Interviewer: The target is a bleomycin resistance family protein from Paenibacillaceae: MQSIIANLKVNNVKETLAFYKDVLGFEVIDTVPEYEQPVLNWGLVKNGGAQLMLQEKANLEEEYPVLKSDSGAGCLTLFIKVNDLEGLFAQVKDKAQVIKSINKTFYGTKEFAIVDNNGFVLTFAE

The starting minibinder is: SEEKERKYKAELQLLINMKKMVVLAFNAEEENQEKEFKKVEEEFEKIPYEELSPEFLKSVIKFRNRFEEEKAQQ

Backbone model:
Amino acid sequence: MQSIIANLKVNNVKETLAFYKDVLGFEVIDTVPEYEQPVLNWGLVKNGGAQLMLQEKANLEEEYPVLKSDSGAGCLTLFIKVNDLEGLFAQVKDKAQVIKSINKTFYGTKEFAIVDNNGFVLTFAE
Amino acid sequence: SEEKERKYKAELQLLINMKKMVVLAFNAEEENQEKEFKKVEEEFEKIPYEELSPEFLKSVIKFRNRFEEEKAQQ
Repeated sequence: MQSIIANLKVNNVKETLAFYKDVLGFEVIDTVPEYEQPVLNWGLVKNGGAQLMLQEKANLEEEYPVLKSDSGAGCLTLFIKVNDLEGLFAQVKDKAQVIKSINKTFYGTKEFAIVDNNGFVLTFAE
Repeated sequence: SEEKERKYKAELQLLINMKKMVVLAFNAEEENQEKEFKKVEEEFEKIPYEELSPEFLKSVIKFRNRFEEEKAQQ
């Protein structure tokens, strides 16, 4: 195995790209169809070494019918290493649902957690 | 028509699949990356360019050119 890149099932790709870009500071790298189109099926976002793919629910379920029954956002969480946790928290705290404010874990890391616009839990750790 | 809509959906799915392959190729380990690029090039050669709608042909060619440019920067 060489790498892993998550492909998230999302309700609306364009809205999710806007959340990751405007709230979390990701760059929109690519889309299908072109970004200017009103409805997008797939998108790619990047922030430093972190990459995510986003695919529209109905389009992804046609590719993998097994996902139709119960592939909600609660099936996985994302753990994201960051360099400036305090700065990121200040940026996002009023723009996203914070489920855990900055805290120090028993294993010595600092972290906070949010929920994205689709219900995916993102934990940022320094 | 239904046939036009079915063709459009198939063309979008082709482009999604090609873009996913390109993402994986650029994220391959250094020792395997040239091999992965060659696999992507083989998939580009399999595309029935003469059968694509004009807008889609333009999108595929634009994407293929971007792939070649980014590959050359490695």

Designer: Nothing here has been made or tested; structures and outcomes alike are computed predictions.

Interviewer: Binder Val60, in helix 3, has no steady target contact. With V60F, which way would binding move?

Designer: Probably nowhere; the prediction stays flat. Phenylalanine makes no steady contact either, so its bulk seems to add nothing. The starting design remains our template.

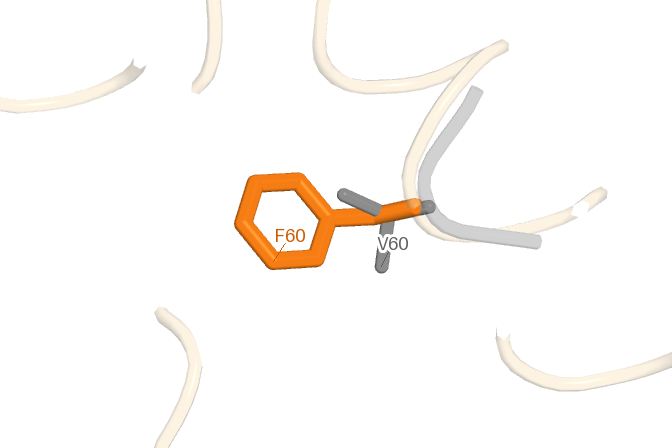
V60F is shown with the old side chain gray and the new orange; target residues, blue in close-ups, are too distant to appear. Each close-up shows one of several predicted models, with close polar atoms joined by dashes; the text follows the consensus of the predictions, so the two can differ.

Interviewer: Binder Leu12, in helix 1, rests against target Val32 and Pro33. Is L12A an improvement?

Designer: No, a predicted regression. Alanine only grazes target Val32 and Asn41, and binder Gln13 loses its hydrogen bond to target Asn59. A methyl group is probably too small to cover this hydrophobic patch.

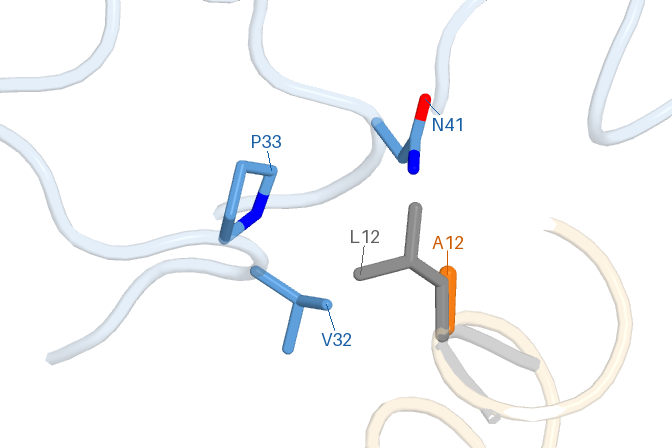
L12A is shown with target Val32, Pro33 and Asn41.

Interviewer: Binder Ile16, in helix 1, meets target Val32 and Trp42, while binder Glu51, in a loop, has no steady contact. How do I16M and E51T affect the favourability of binding?

Designer: It is predicted to go up, and both changes enter the template. Methionine keeps those contacts and adds target Gln55, while threonine stays uninvolved. The longer, flexible methionine may fit better, though neither change is assessed alone.

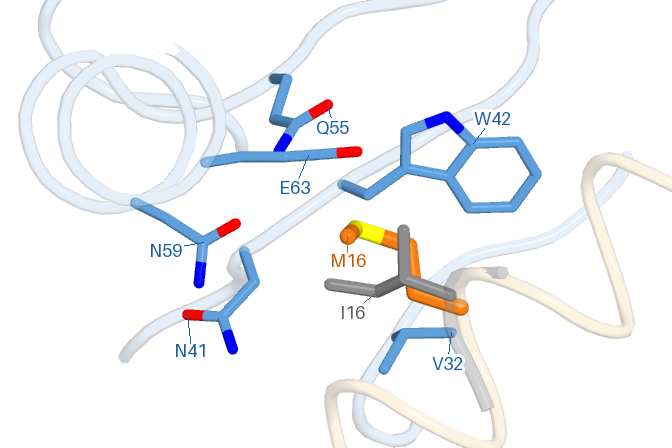
I16M is shown with target residues including Val32, Trp42 and Gln55.

Interviewer: In helix 1, binder Lys19 lies against target Val32 and Trp42, salt-bridges Asp30 and hydrogen-bonds to the Thr31 backbone. Binder Lys20 touches target Trp42, hydrogen-bonds to Gln55 and salt-bridges Glu63. Where would K19R with K20F move binding?

Designer: Downward, the prediction says. Arginine abandons target Asp30, Thr31 and Val32 for the neighbouring lysine's former partners, and phenylalanine meets target Met53. One charged side chain probably cannot serve both acidic sites, though the changes' separate effects are unknown.

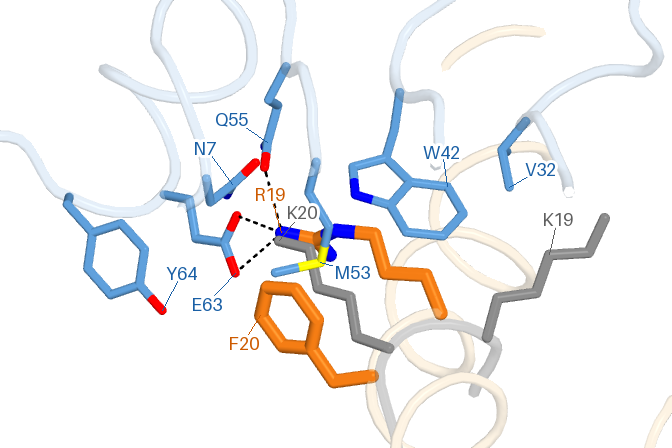
K19R and K20F are shown with target residues including Trp42, Met53, Gln55 and Glu63.

Interviewer: Binder Leu12 covers target Val32 and Pro33, and binder Val23, further along helix 1, touches target Leu44. Does L12F with V23L improve binding?

Designer: No, a large regression is predicted. The new leucine adds target Ile5 and Met53, but phenylalanine only skims target Val32 and Asn41, and binder Gln13 loses its hydrogen bond. The ring may fit poorly, but either change could be responsible.

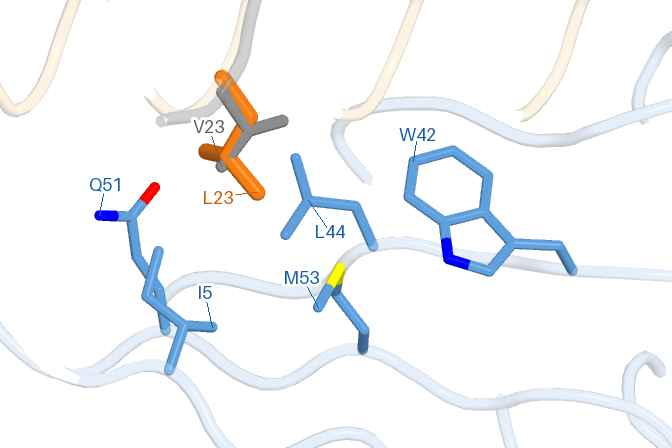
V23L is shown with target residues including Ile5, Leu44 and Met53.

Interviewer: Binder Lys9, in helix 1, forms a salt bridge with target Glu62. How does K9N affect binding?

Designer: It is predicted to be unaffected, so the template keeps lysine. Asparagine makes no steady contact, suggesting the bridge is worth little, as is common when water competes for the charges.

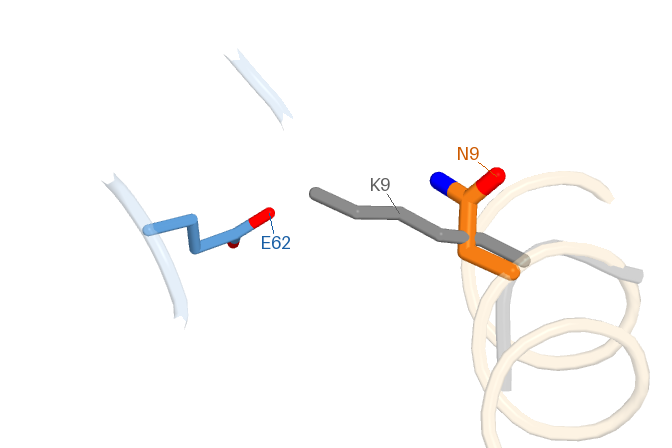
K9N is shown with target Glu62.

Interviewer: Binder Asn17, in helix 1, brushes target Glu63, and binder Ala28, in a loop, brushes target Gln2. Which way would N17A with A28M take binding?

Designer: Sharply downward, by prediction. Neither new residue holds a target contact, and the binder sits in a different pose. Such faint original contacts don't explain so large a loss.

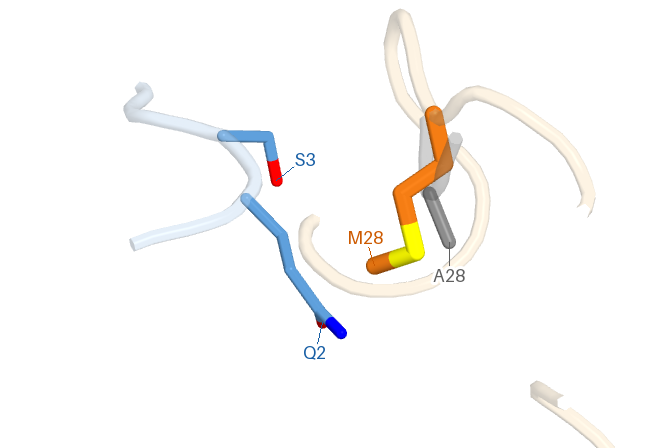
A28M is shown with target Gln2 and Ser3.

Interviewer: The binder's loop residue Glu29 and helix 2 residue Asn32 both touch and hydrogen-bond to target Gln2, the former through backbone. Is E29D with N32L an improvement?

Designer: No; predicted binding is neither better nor worse. Aspartate preserves the backbone bond, while leucine loses asparagine's bond and scarcely reaches target Gln2. That second bond appears dispensable.

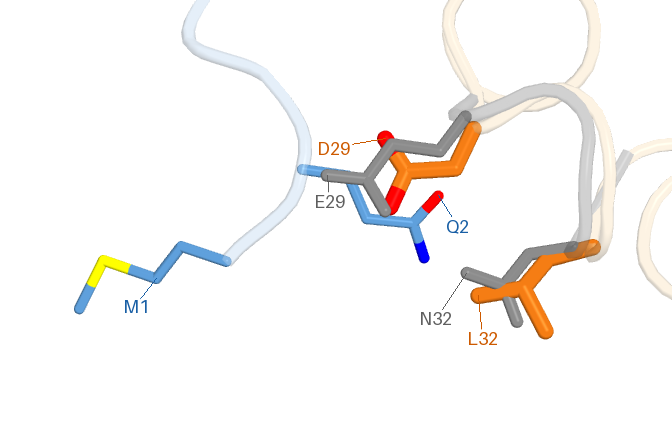
E29D and N32L are shown with target Met1 and Gln2.

Interviewer: Back to binder Leu12, against target Val32 and Pro33. What does L12E do to the favourability of binding?

Designer: It goes down in the model. Glutamate keeps target Val32 and hydrogen-bonds to Asn41, but loses Pro33. Binder Gln13 and Met16 also lose target Asn59 and Gln55, respectively. The new bond probably cannot repay placing a charge on a nonpolar patch.

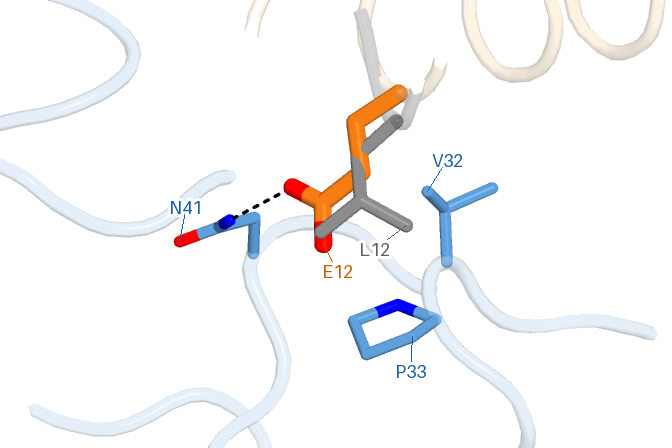
L12E is shown with target Val32, Pro33 and Asn41.

Interviewer: And if that same leucine becomes aspartate, L12D, where would binding move?

Designer: Downward again, as modelled. Aspartate retains only target Val32. Short and charged, it seems a poor substitute for leucine's hydrophobic cover.

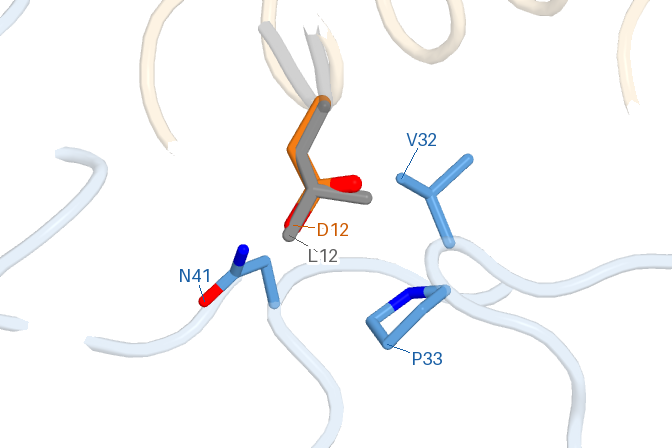
L12D is shown with target Val32, Pro33 and Asn41.

Interviewer: Binder Glu29 lies against target Gln2 and makes that backbone bond. Does E29Q improve binding?

Designer: No; the prediction is about level. Glutamine keeps both interactions, so the negative charge looks unnecessary.

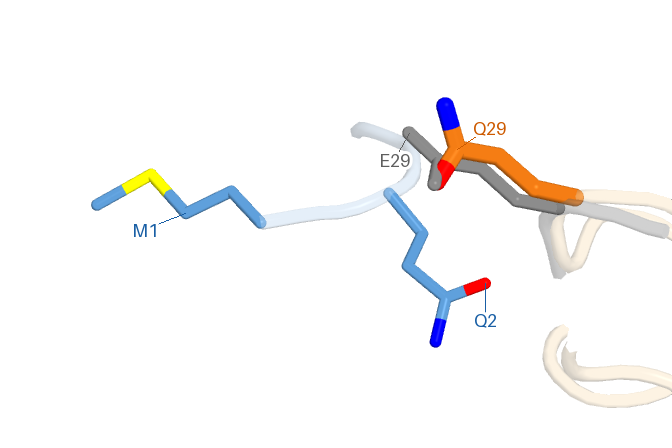
E29Q is shown with target Met1 and Gln2.

Interviewer: Binder Phe56, in helix 3, makes no lasting target contact. How does F56V affect the favourability of binding?

Designer: It is computed to go up, and F56V joins the template. Valine makes no lasting contact either, but binder Lys62 gains a salt bridge with target Glu34. The smaller side chain may let helix 3 settle differently, which would make the benefit indirect.

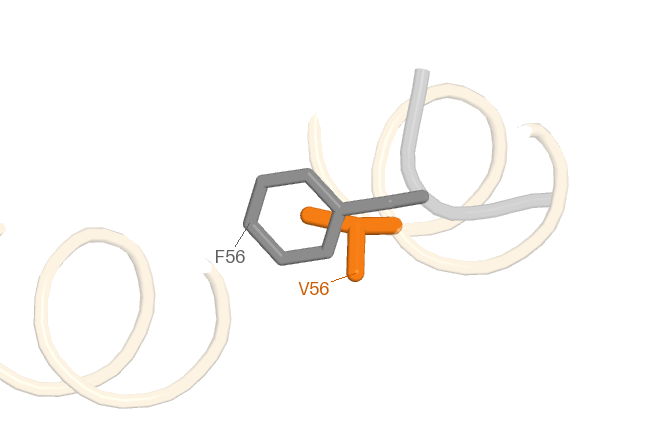
F56V is shown with no target residue near enough to draw.

Interviewer: Binder Glu29 meets target Gln2, while binder Glu30, in helix 2, has no steady partner on the target. Where would E29S with E30K move binding?

Designer: Probably nowhere; it is modelled as flat. Serine keeps the existing contacts and adds a hydrogen bond to target Gln2, while lysine stays uninvolved. Binder Asn27 gains a backbone bond to target Ser3, but binder Asn32 loses its bond to target Gln2, so the effects may cancel.

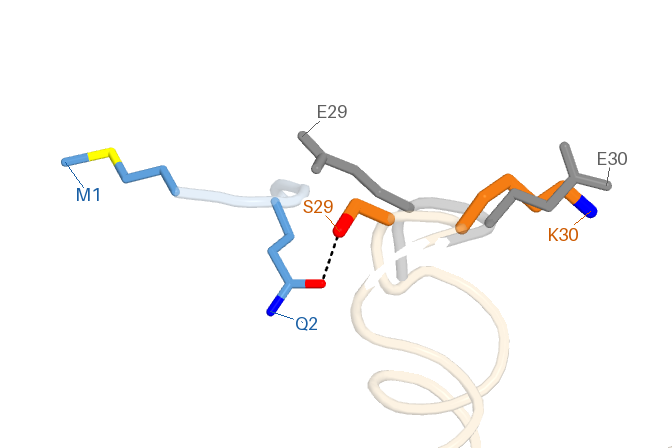
E29S and E30K are shown with target Met1 and Gln2.

Interviewer: Binder Lys19 engages target Asp30, Thr31, Val32 and Trp42. Binder Leu24, also in helix 1, grazes target Ser3 and Ile5. Is K19R with L24E an improvement?

Designer: No, a large predicted regression. Arginine keeps the salt bridge but loses the bond to the target's Thr31 backbone, and glutamate has no steady contact. Binder Gln13 and Lys62 lose their polar links too. Both variants carrying K19R lose that backbone bond, hinting that lysine fits better, but each includes another change.

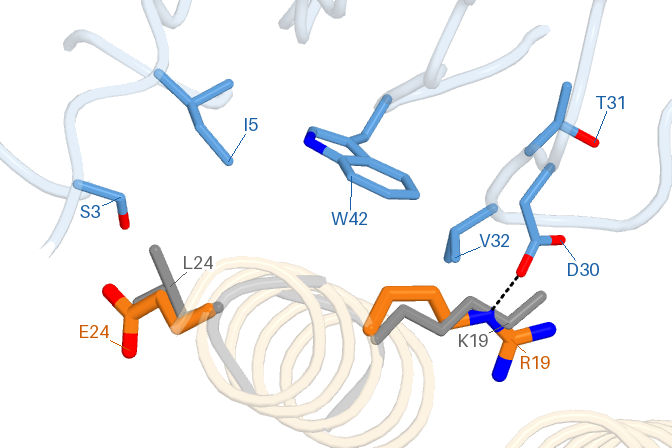
K19R and L24E are shown with target Ser3, Ile5, Asp30, Thr31, Val32 and Trp42.

Interviewer: Binder Glu29 still touches target Gln2, and binder Tyr49, in a loop, has no stable contact. How do E29S and Y49E affect binding?

Designer: It is expected to be essentially unaffected. The new glutamate finds no target partner, and the hydrogen bonds trade just as in the earlier serine variant, apparently without net benefit.

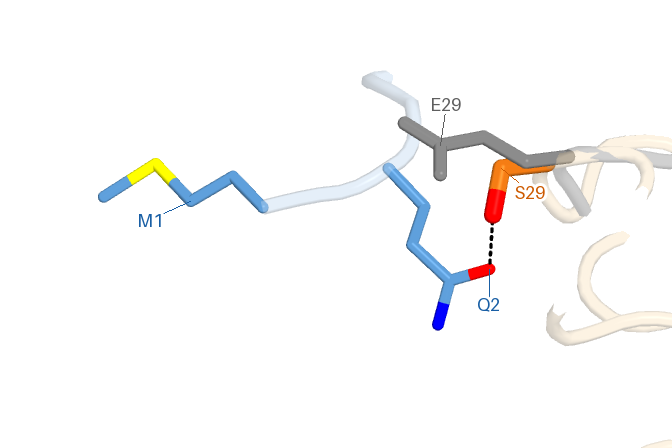
E29S is shown with target Met1 and Gln2.

Interviewer: L12I swaps binder Leu12, on target Val32 and Pro33, for its isomer. Which direction would binding move?

Designer: Downward, according to the prediction. Isoleucine makes only glancing contact with target Val32, Pro33 and Asn41, and a regained bridge from binder Lys9 to target Glu62 doesn't rescue it. Isoleucine branches closer to the backbone, so shape seems to matter as well as hydrophobicity.

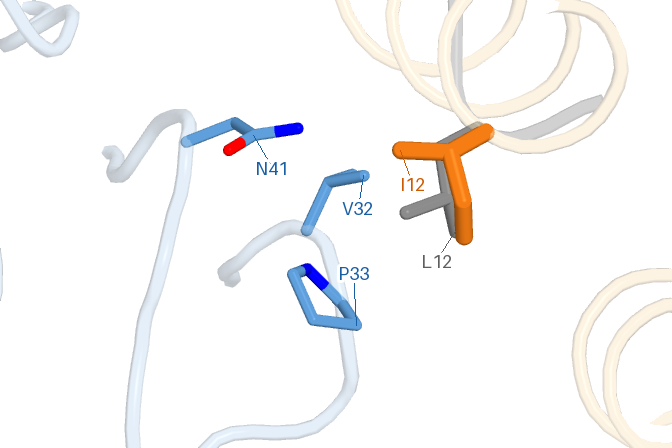
L12I is shown with target Val32, Pro33 and Asn41.

Interviewer: The binder's Glu42, in helix 2, and Glu50, in a loop, lack steady target contacts. Does E42A with E50K improve binding?

Designer: No; it is predicted to stay about the same. Neither replacement engages the target, which probably explains why the shift in charge matters little.

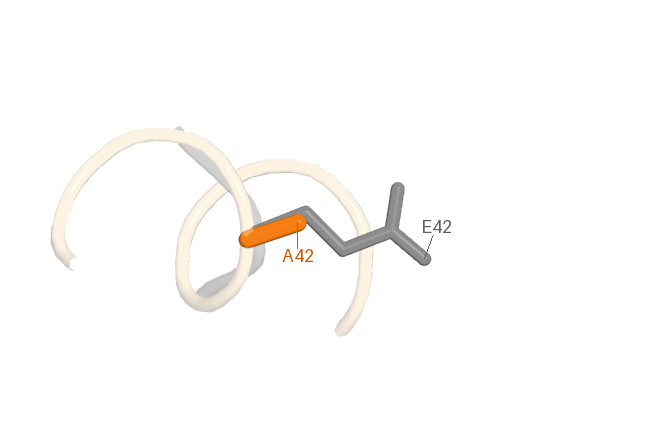
E42A is shown with no target residue near enough to draw.

Interviewer: Which design comes out best overall?

Designer: The template carrying I16M, E51T and F56V. It is predicted to bind better than the start, with a confidently modelled interface: SEEKERKYKAELQLLMNMKKMVVLAFNAEEENQEKEFKKVEEEFEKIPYETLSPEVLKSVIKFRNRFEEEKAQQ

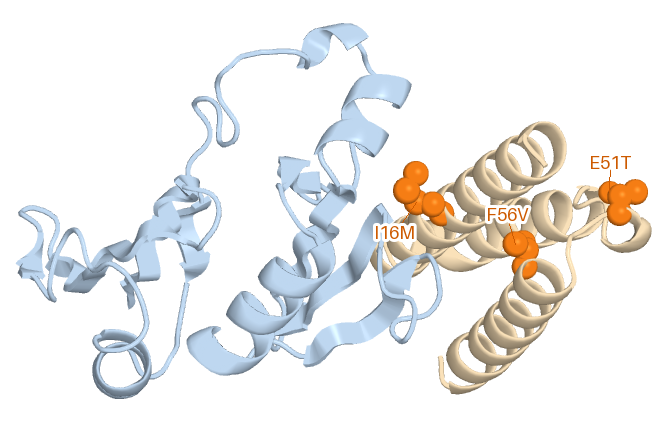
The final complex is shown with the target pale blue, the binder pale orange and the changed side chains as orange spheres.

Interviewer: What does this target want from a binder?

Designer: The predictions favour helix 1 laying nonpolar side chains across target Val32, Pro33, Trp42 and Leu44, using binder Leu12, Leu15, Met16 and Val23. Leucine beats every alternative tried at position 12, while the case for methionine at 16 rests on a paired change.

They also favour keeping binder Lys19 and Lys20, whose hydrocarbon stems lie against target Trp42 while their charged tips reach target Asp30 and Glu63. Around these, binder Gln13 and Asn27 hydrogen-bond to target Asn59 and Gln51. From helix 3, binder Ser59 and Lys62 engage target Glu34, and binder Arg66 pairs with target Asp30. Valine is preferred to phenylalanine at binder position 56, even without direct contact.

Binder positions 9, 29 and 32 tolerate the changes tried but offer no predicted gain. The models argue against shrinking, charging or reshaping binder Leu12, and against the pairs that replace Lys19 or combine N17A with A28M.